# An antibody Fv against a Streptomyces acyl carrier protein

The starting design was an antibody Fv that sat lightly on its target, an acyl carrier protein from Streptomyces, held by a leucine of CDR-L2 against a phenylalanine on a target helix. All structures and binding outcomes here were computed, not measured in a laboratory.

Target sequence: MSIPPEYLPDSIDQVDPAAVLAMVSEVLGIDVPVDGTFIGHGGDSFNAVVLIFRIHEAWGVEMDLLTVLNSTPNGIIQALNAALAEIQR

Starting design: VH: EVQLVESGGALVQPGRSLRLSCAASGFTFNEDSRHWVRQAPGKGLEWVSGISGLSSRTGYADSVKGRFTISRDNAKNSLYLQVNSLRAEDTALYYCVKTDVGHDYPSRELIVRDYWGQGTLVTVSS VL: DIVMTQFPLSLPVTPGEPASISCRSSQSLSSLAGFSLLDWYLQKPGQSPQLLIYLGSIRASGVPDRFSGSGSGTDFTLKISRVEAEDVGVYYCMQSIGPRTFGQGTRLEIK

Co-folded model of the target and the binder:
């Protein structure tokens, strides 16, 4: 039985935290920890737009600009996982 | 630099299947979405299907939904399109497409590049 | 599906003169982040399409600054400040807020 991918429940729709940390670090040009807000790490709205676009390309999820700016990398991970769960419904 | 090479196109009868492939090289990131876009002879561009970089999220044009299946293998830098139950209207040149978004850190400018292969031709004819 | 409508479909231009191509979508293309998910492509004769403008207004790498994109919501414009012979081809707008769709294309020709 071959089921198209869009019909399979995907228990792996939890994002890899290391992938998110690597992406945030690359966008900001520094190694970031899981804490400290995006703005607190020196990110601005330009960096946030780049990250939002890369997240959309990687996971098909659209993040809100203010959410990204004011979130820690952990907060971004949590928001992304929540958004993926909503799309699955 | 970045190269995308499509293969697998052929002349086939209606109702048959093909597997299209796109081999990518010249980059280290597999985070970007990948897409198939087709162009019938003398016609415009039609997006066919897309797949996210790091999740199993896929999308299909209504005209191919249920018949076509997109997949990717990031370890091999390859994108695939299984095209089943082919119809005459599926006759087209099929392009593999990738868009890179980055930025130049010192100048703070977005750097956006797209990459298209040369296409692989699918002809569906009785 | 989001319908993308381009006008004009045919655009003869005198070299050195400006050109303007319009694209209208059946739905707003504004993202939650506030940018427009609208791209412009050029397909030169005998070539694969190439990206010109990204996110409504950002020029892709290597695209001359005589190309500019503007607009928001449902109405978008691609402008060429001075048309050159190398600009001949078919221009497409494309939306990516939903399953991607292209406009019909605008054929730009030197008259």
């Amino acid at each position: 039985m071959s089921i198209p991918p869009e019909y399979l429940p995907d228990s792996i729709d939890q994002v890899d935290p290391a992938a998110v940390l690597a992406m945030v670090s690359e966008v900001l040009g520094i190694d970031v920890p899981v804490d400290g807000t995006f703005i607190g790490h020196g990110g601005d709205s330009f960096n946030a737009v780049v990250l939002i676009f890369r997240i959309h390309e990687a996971w098909g999820v659209e993040m809100d600009l203010l959410t990204v700016l004011n979130s820690t990398p952990n907060g971004i991970i949590q928001a992304l996982n929540a958004a993926l769960a909503e799309i699955q419904r | 630099e970045v190269q995308l090479v499509e293969s697998g196109g052929a002349l086939v009868q209606p109702g048959r299947s093909l597997r299209l492939s796109c081999a990518a090289s010249g980059f280290t990131f597999n985070e970007d979405s990948r897409h198939w876009v087709r162009q019938a002879p003398g016609k415009g561009l039609e997006w066919v299907s897309g797949i996210s970089g790091l999740s199993s999220r896929t999308g299909y044009a209504d005209s191919v939904k249920g018949r076509f299946t997109i997949s990717r293998d990031n370890a091999k830098n390859s994108l695939y399109l299984q095209v089943n139950s082919l119809r005459a209207e599926d006759t087209a040149l099929y392009y593999c497409v990738k868009t890179d978004v980055g930025h130049d850190y010192p100048s703070r400018e977005l750097i956006v590049r797209d990459y298209w292969g040369q296409g692989t031709l699918v002809t569906v004819s009785s | 599906d989001i319908v993308m409508t381009q006008f004009p479909l045919s655009l003869p231009v005198t070299p050195g003169e400006p050109a303007s191509i319009s694209c209208r979508s059946s739905q707003s293309l504004s993202s939650l982040a506030g940018f427009s998910l609208l791209d412009w492509y050029l397909q030169k004769p005998g070539q694969s399409p190439q990206l010109l403008i990204y996110l409504g207004s950002i020029r892709a790498s290597g695209v001359p600054d005589r190309f500019s994109g503007s607009g928001s919501g449902t109405d978008f414009t691609l402008k060429i400040s001075r048309v050159e012979a190398e600009d001949v081809g078919v221009y497409y707008c494309m939306q990516s807020i939903g399953p991607r769709t292209f406009g019909q294309g605008t054929r730009l020709e030197i008259k």

The binder's heavy and light chain residues are prefixed H: and L:, and target residues have no prefix, so that initial contact was L:L55 on F53. Numbering is sequential along each chain. Each mutant was made from the best design so far and compared with it.

Mutant 1. Swapping S to L at position H:55 and L to H at position L:32 was computed to be negative for binding. Neither original residue had held a steady contact, and the mutant could not be placed reliably, so the contacts offered no explanation.

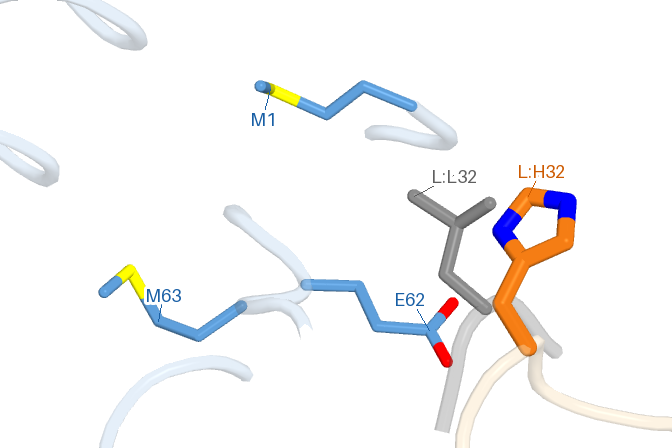
L to H at position L:32 near target M1, E62 and M63, with the old side chain gray, the new one orange and target residues blue. Dashes in these pictures mark polar contacts in a single prediction; the text follows the consensus of the predictions, so the two can differ.

Mutant 2. With F to I at position H:29, S to T at position H:55 and L to T at position L:55, predicted engagement of the target waned. The pose was uncertain. Trading L:L55 for a smaller, polar residue may have cost the hydrophobic foothold on F53.

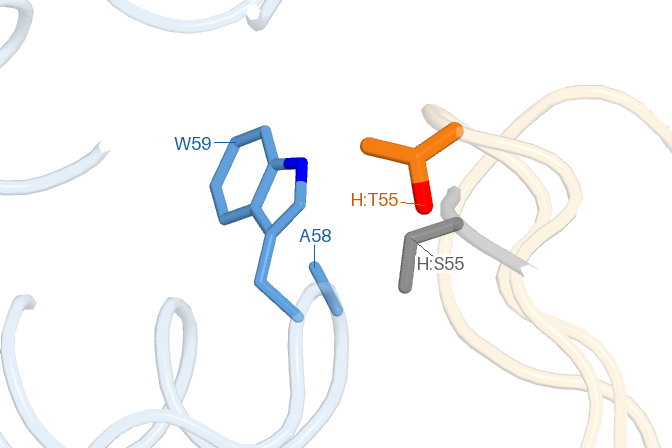
S to T at position H:55, with target A58 and W59.

Mutant 3. This combined D to K at position H:32, S to H at position L:31 and L to E at position L:32, and its predicted binding was judged worse. These CDR-H1 and CDR-L1 positions had made no steady contacts, and without a dependable pose the cause remained unclear.

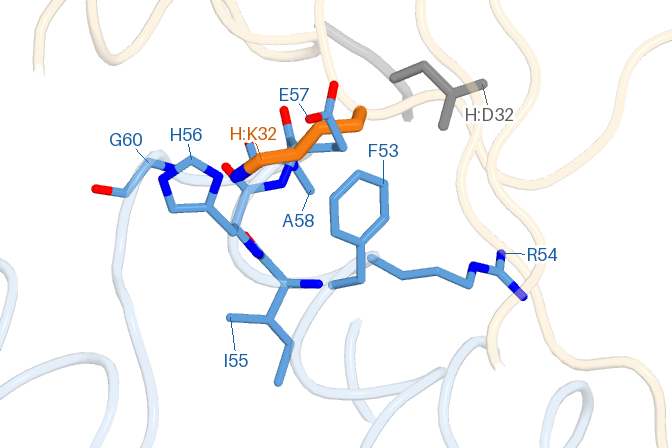
D to K at position H:32, overlaid on the earlier pose beside target F53 to A58 and G60.

Mutant 4. Together, S to T at position H:52, H to Y at position H:103 and S to K at position L:31 favored binding in the prediction. The pose shifted and all three previously idle positions made contact: H:T52 in CDR-H2 with W59, H:Y103 in CDR-H3 with V50, and L:K31 with E62, where a positive charge suits the acidic side chain. H:L110 also reached V50, and L:L32 settled on I52 and F53. Broader cover of this hydrophobic helix face probably helped, though no swap could be credited alone. All three were carried forward.

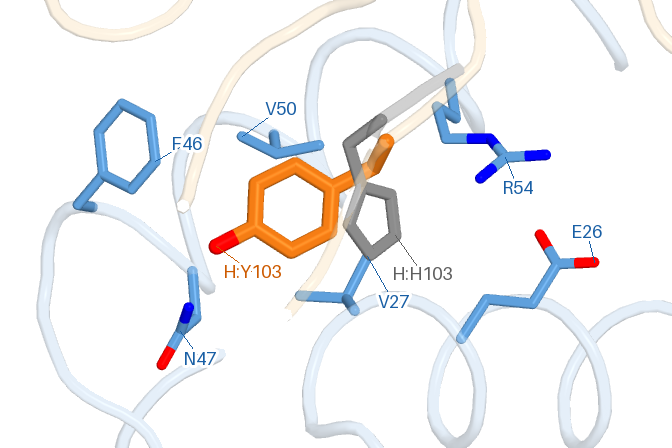
H to Y at position H:103 near target F46, V50 and R54, with the old binder overlaid on the new pose.

Mutant 5. The pair Y to M at position H:103 and K to L at position L:31 was classed as sharply reducing predicted affinity. No reliable pose remained. The swaps removed the ring on V50 and the positive charge beside E62, and either could have mattered.

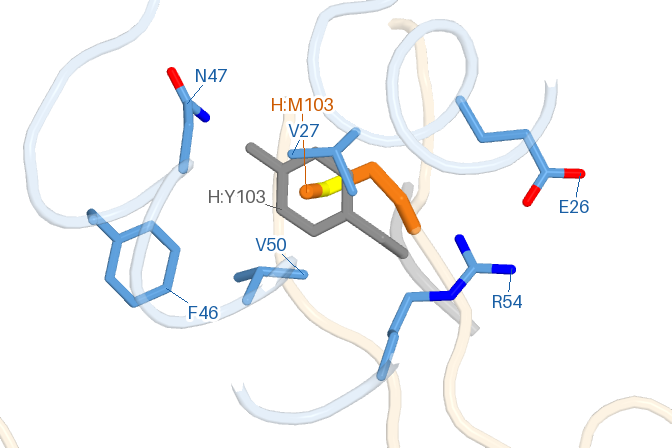
Y to M at position H:103 near target F46, V50 and R54.

Mutant 6. Here the swaps were S to Y at position H:55, R to L at position H:57 and Y to F at position H:103. Modelled binding was diminished. H:S55 had hydrogen-bonded to A58 backbone to backbone, and H:R57 to the G60 backbone. In a shifted pose, their replacements lay against I12 and W59 without those bonds. H:F103 kept V50 and added F46 and F53, but H:T52 left W59, H:L110 left V50, and the salt bridge from L:R100 to E57 broke. The new hydrophobic contacts apparently did not repay these losses.

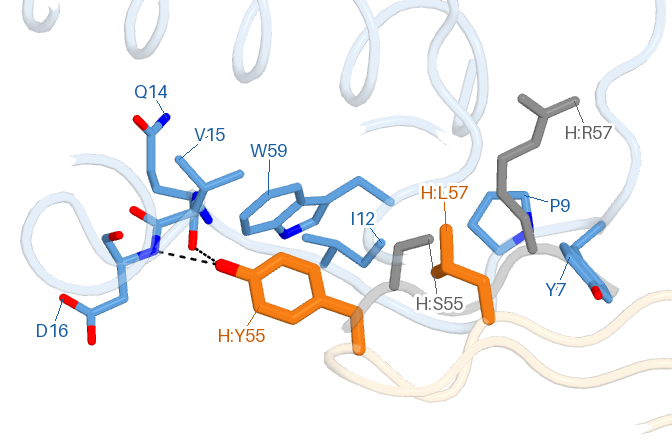
S to Y at position H:55 and R to L at position H:57, with target P9, I12 and W59.

Mutant 7. The computed effect of S to T at position H:33, T to K at position H:52 and L to D at position L:32 was negative for binding. H:S33 had hydrogen-bonded to E57 through side chain and backbone, whereas H:T33 bonded only to the E57 backbone. H:K52 kept W59 and bonded to the H56 backbone, but backbone bonds from H:E31 and H:G53 disappeared. L:D32 gave up the leucine's hold on I52, F53, H56 and E62 and brought a negative charge close to D64, a likely source of repulsion.

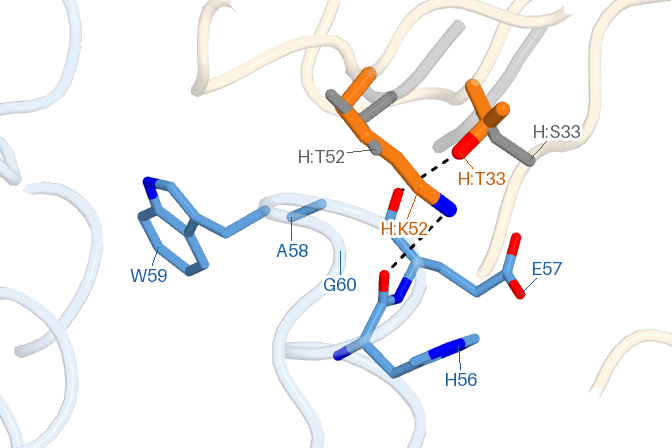
T to K at position H:52 and S to T at position H:33, with target H56 to G60.

Mutant 8. After G to S at position H:53 and S to A at position H:55, predicted engagement fell steeply. The mutant found no dependable pose. The H:G53 backbone had bonded to those of E57 and A58, an approach that may leave no room for a side chain. H:S55 had bonded to A58 and rested on W59, so its replacement could also have contributed.

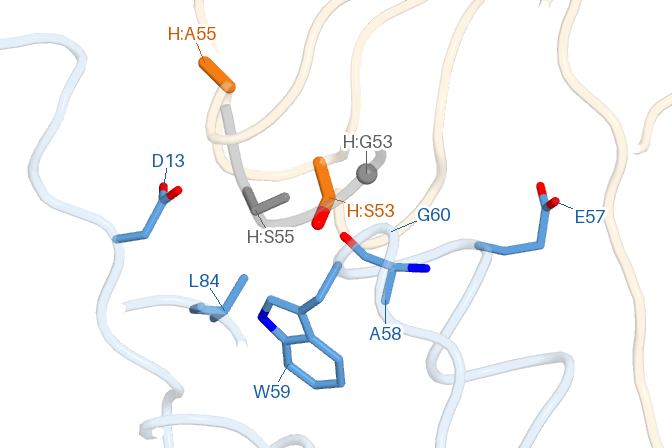
S to A at position H:55 and G to S at position H:53, overlaid on the earlier pose near target E57 to G60.

Mutant 9. With Y to I at position H:105 and L to I at position L:32, modelled binding was judged worse. H:I105 packed against L28, which the tyrosine had only grazed. However, L:I32 retained just F53 from the leucine's broad patch, and L:F35 lost its contact with F53. Isoleucine branches closer to the backbone, so shape as well as hydrophobicity seemed to matter at L:32.

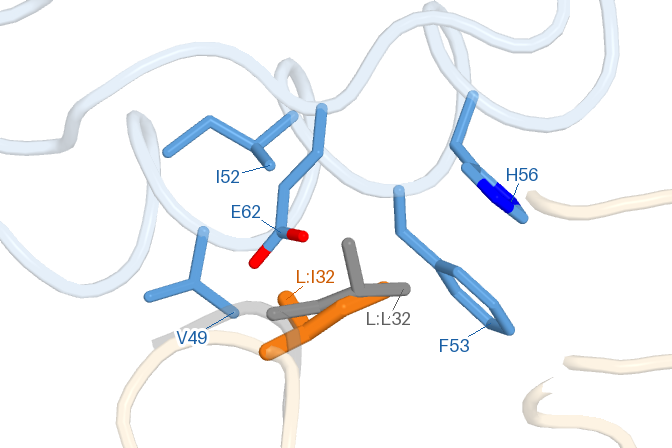
L to I at position L:32, with target V49, I52, F53, H56 and E62.

Mutant 10. Applying G to R at position H:53, R to K at position H:108 and Y to S at position L:54 strongly disfavored predicted binding. The complex could not be modelled with confidence. A side chain again occupied the tight glycine site, and lysine may not have reproduced the salt bridge of H:R108 to D44 or its packing on F46. The framework residue L:Y54 had made no steady contact.

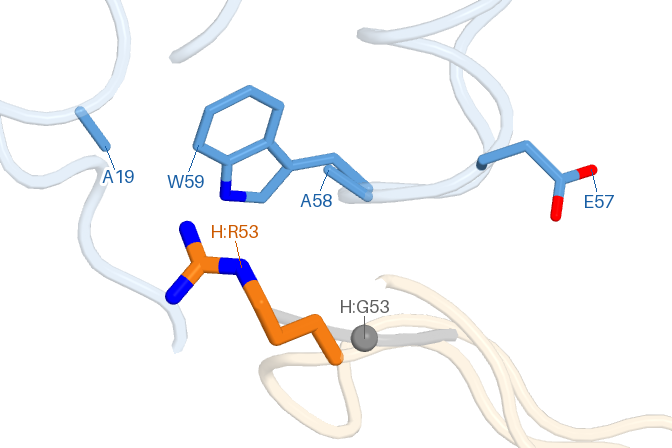
G to R at position H:53, overlaid on the earlier pose near target A19, E57, A58 and W59.

Mutant 11. The set S to G at position H:33, S to R at position H:56 and R to S at position H:108 was predicted to be affinity-reducing. H:G33 held E57 through its backbone alone. H:S56 had brushed D13, but H:R56 found no steady partner. H:S108 lost the D44 salt bridge and hardly reached F46. As the pose shifted, H:E31 lost its salt bridge to R54 and L:L32 left I52 and F53, probably outweighing new hydrogen bonds to the A58 and L28 backbones.

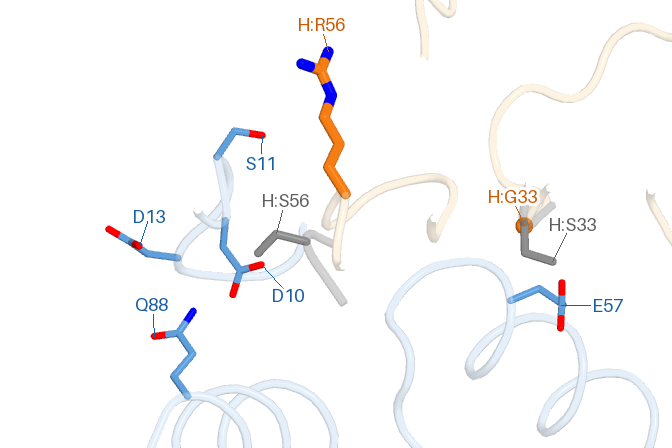
S to R at position H:56 and S to G at position H:33, with target D10, D13, E57 and Q88.

Mutant 12. This carried S to L at position H:55, Y to H at position H:103 and Y to S at position H:105. Computed binding was greatly diminished. No trustworthy pose emerged. Plausible causes were added bulk where H:S55 met A58 and W59, and a smaller, more polar ring facing V50. H:Y105 had only skimmed the target.

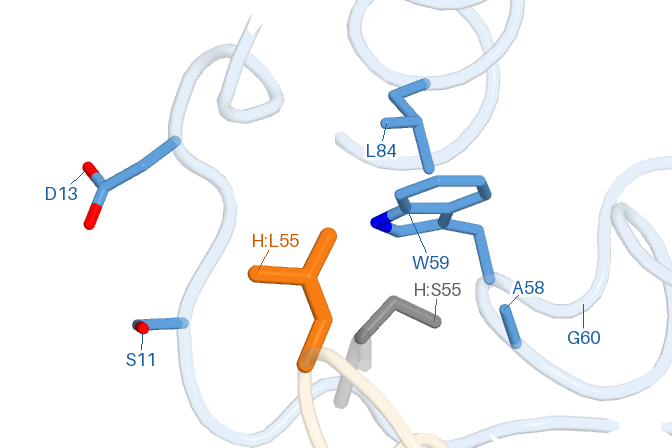
S to L at position H:55 near target D13, A58, W59 and G60.

Mutant 13. Swapping R to N at position H:108 and F to I at position L:35 was computed to be strongly negative for binding. The pose was unresolved. Short, neutral asparagine could not replace the salt bridge to D44, and isoleucine lacked the ring that had covered V49 and F53, though their separate effects were unknown.

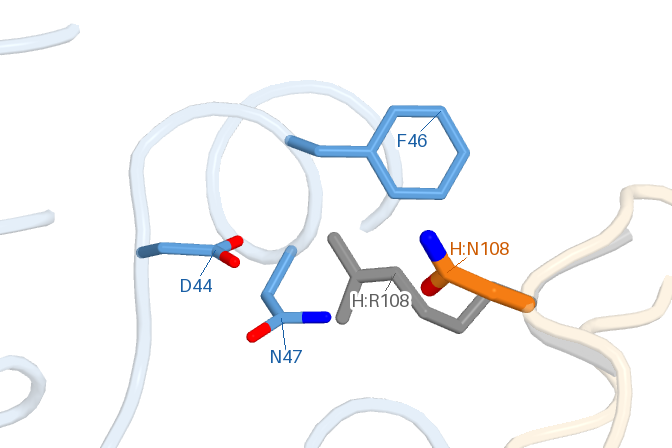
R to N at position H:108, overlaid on the earlier pose with target D44, F46 and N47.

Mutant 14. With E to L at position H:31 and T to I at position H:52, modelled engagement weakened. H:E31 had packed on M23, formed a salt bridge with R54 and bonded to the A58 backbone, despite lying near the like charge of E26. H:L31 merely brushed M23 and R54, and H:I52 only grazed W59 and its neighbors. H:V101 gained contact with E57, but H:S33 and H:G53 lost their bonds to it, suggesting that the heavy chain loops had loosened.

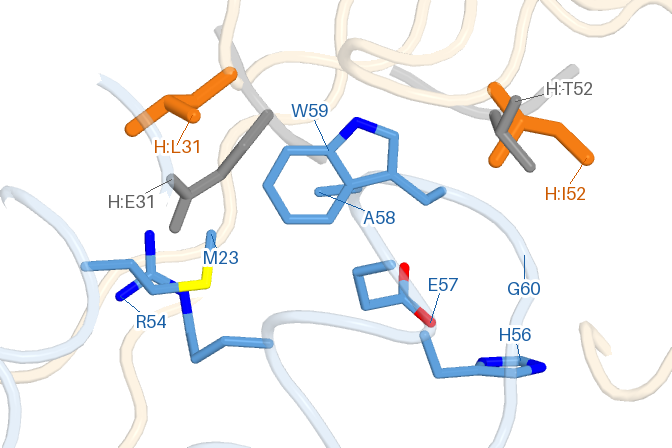
T to I at position H:52 and E to L at position H:31, with target M23, R54, E57 and W59.

Mutant 15. The swaps were S to Q at position H:56 and F to I at position L:35, and predicted binding was judged far worse. There was no reliable pose. Since H:S56 had scarcely met the target and mutant 13 shared the light chain swap, suspicion fell on losing the ring over V49 and F53, though that swap was never tested alone.

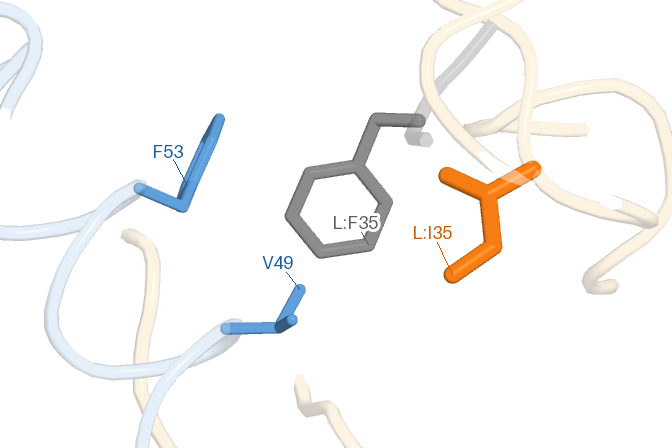
F to I at position L:35, overlaid on the earlier pose with target V49 and F53.

Mutant 16. In combination, F to S at position H:29, E to Y at position H:31 and E to K at position H:109 favored predicted binding. H:Y31 gave up the R54 salt bridge but removed the like charge near E26 and, unlike the leucine of mutant 14, kept the M23 packing and A58 backbone bond. H:S29 stayed out of contact like its predecessor, and H:K109 newly grazed F46. Shedding negative charge may have suited this acidic target. All three swaps were carried forward.

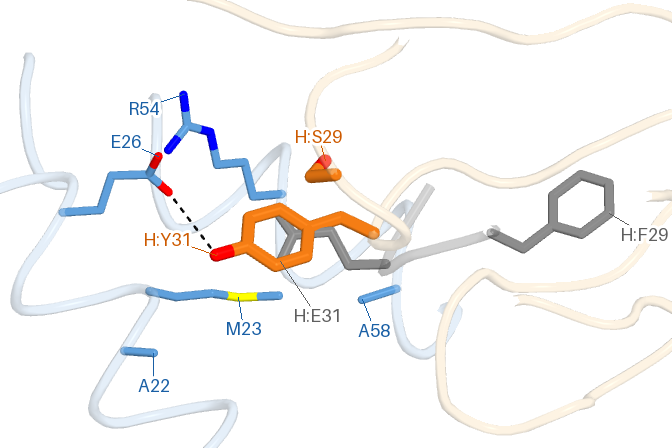
E to Y at position H:31 and F to S at position H:29, with target M23, E26, R54 and A58.

Mutant 17. The pair S to G at position H:56 and V to I at position H:112 was classed as affinity-enhancing in the prediction. Neither residue at H:56 made steady contact, but the longer H:I112 reached F53, which valine had not. H:Y31 gained a hydrogen bond to R54, and H:Y105 bonded to D44 and packed on F46, while H:R57 lost its bond to G60. Fuller cover of the two phenylalanines plausibly contributed. Both swaps were kept.

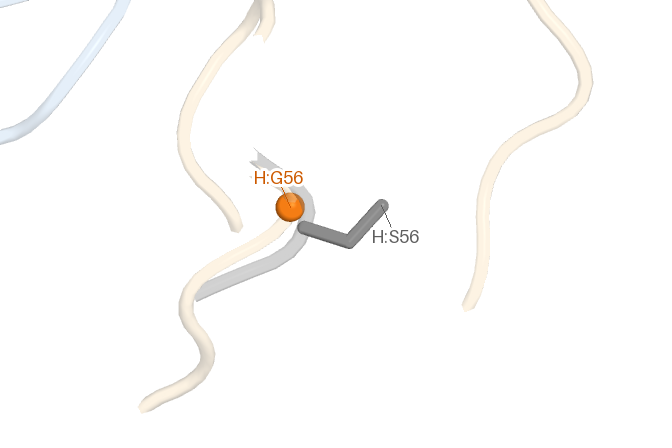
S to G at position H:56, with no target residue close enough to be drawn.

Mutant 18. Here R to Y at position H:57 was combined with K to M at position L:31, and predicted binding was greatly diminished. The mutant could not be placed with confidence. H:R57 had bonded to the L84 backbone and lain along L84, I87 and Q88, while L:K31 had rested on E62. Both swaps removed a positive charge, which may have hurt against an acidic protein.

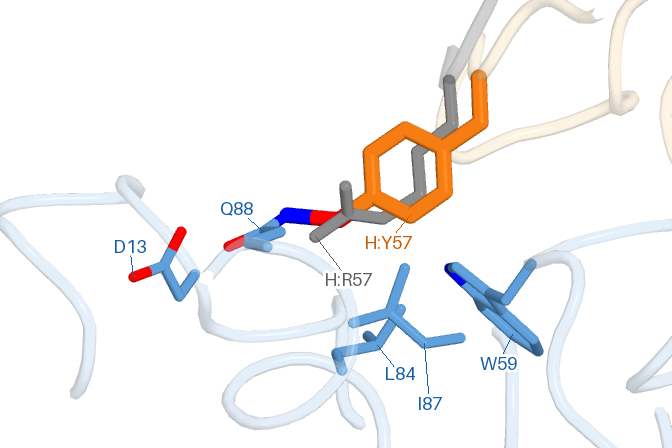
R to Y at position H:57, with target W59, L84, I87 and Q88.

The best design overall was mutant 17, which carried the swaps of mutants 4, 16 and 17. It had a confidently modelled interface and was predicted to bind far better than the start.

Final design: VH: EVQLVESGGALVQPGRSLRLSCAASGFTSNYDSRHWVRQAPGKGLEWVSGITGLSGRTGYADSVKGRFTISRDNAKNSLYLQVNSLRAEDTALYYCVKTDVGYDYPSRKLIIRDYWGQGTLVTVSS VL: DIVMTQFPLSLPVTPGEPASISCRSSQSLSKLAGFSLLDWYLQKPGQSPQLLIYLGSIRASGVPDRFSGSGSGTDFTLKISRVEAEDVGVYYCMQSIGPRTFGQGTRLEIK

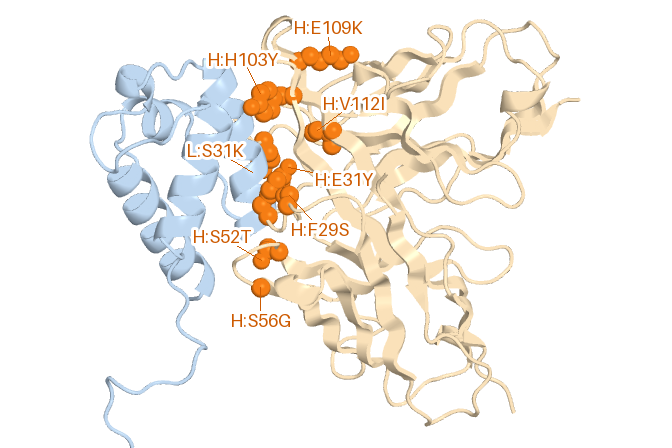
The whole final complex, with the target pale blue, the binder pale orange and side chains that differ from the start as orange spheres.

The predictions favored hydrophobic cover of the helix face bearing F46, V49, V50, I52 and F53. L:L32, L:F35, L:L37, L:L55, H:V101, H:L110 and H:I112 surrounded F53, while H:Y103 covered F46 and V50. At the end of that helix, they favored small residues that let the backbones meet: H:T52, H:G53 and H:S55 against E57 to W59, with H:S33 bonding to E57. Around the rim, they favored positive side chains facing acids (H:R108 at D44, L:R100 at E57 and L:K31 at E62), H:R57 along the C-terminal helix, and tyrosines able both to pack and to hydrogen-bond at H:31 and H:105.

The changes to avoid, going by the predictions, were adding a side chain at H:53, replacing H:S55, putting an acid or a differently shaped residue at L:32, losing the ring at L:35, and replacing H:R57, H:R108 or L:K31. Every mutant combined several swaps, so these preferences remained inferences.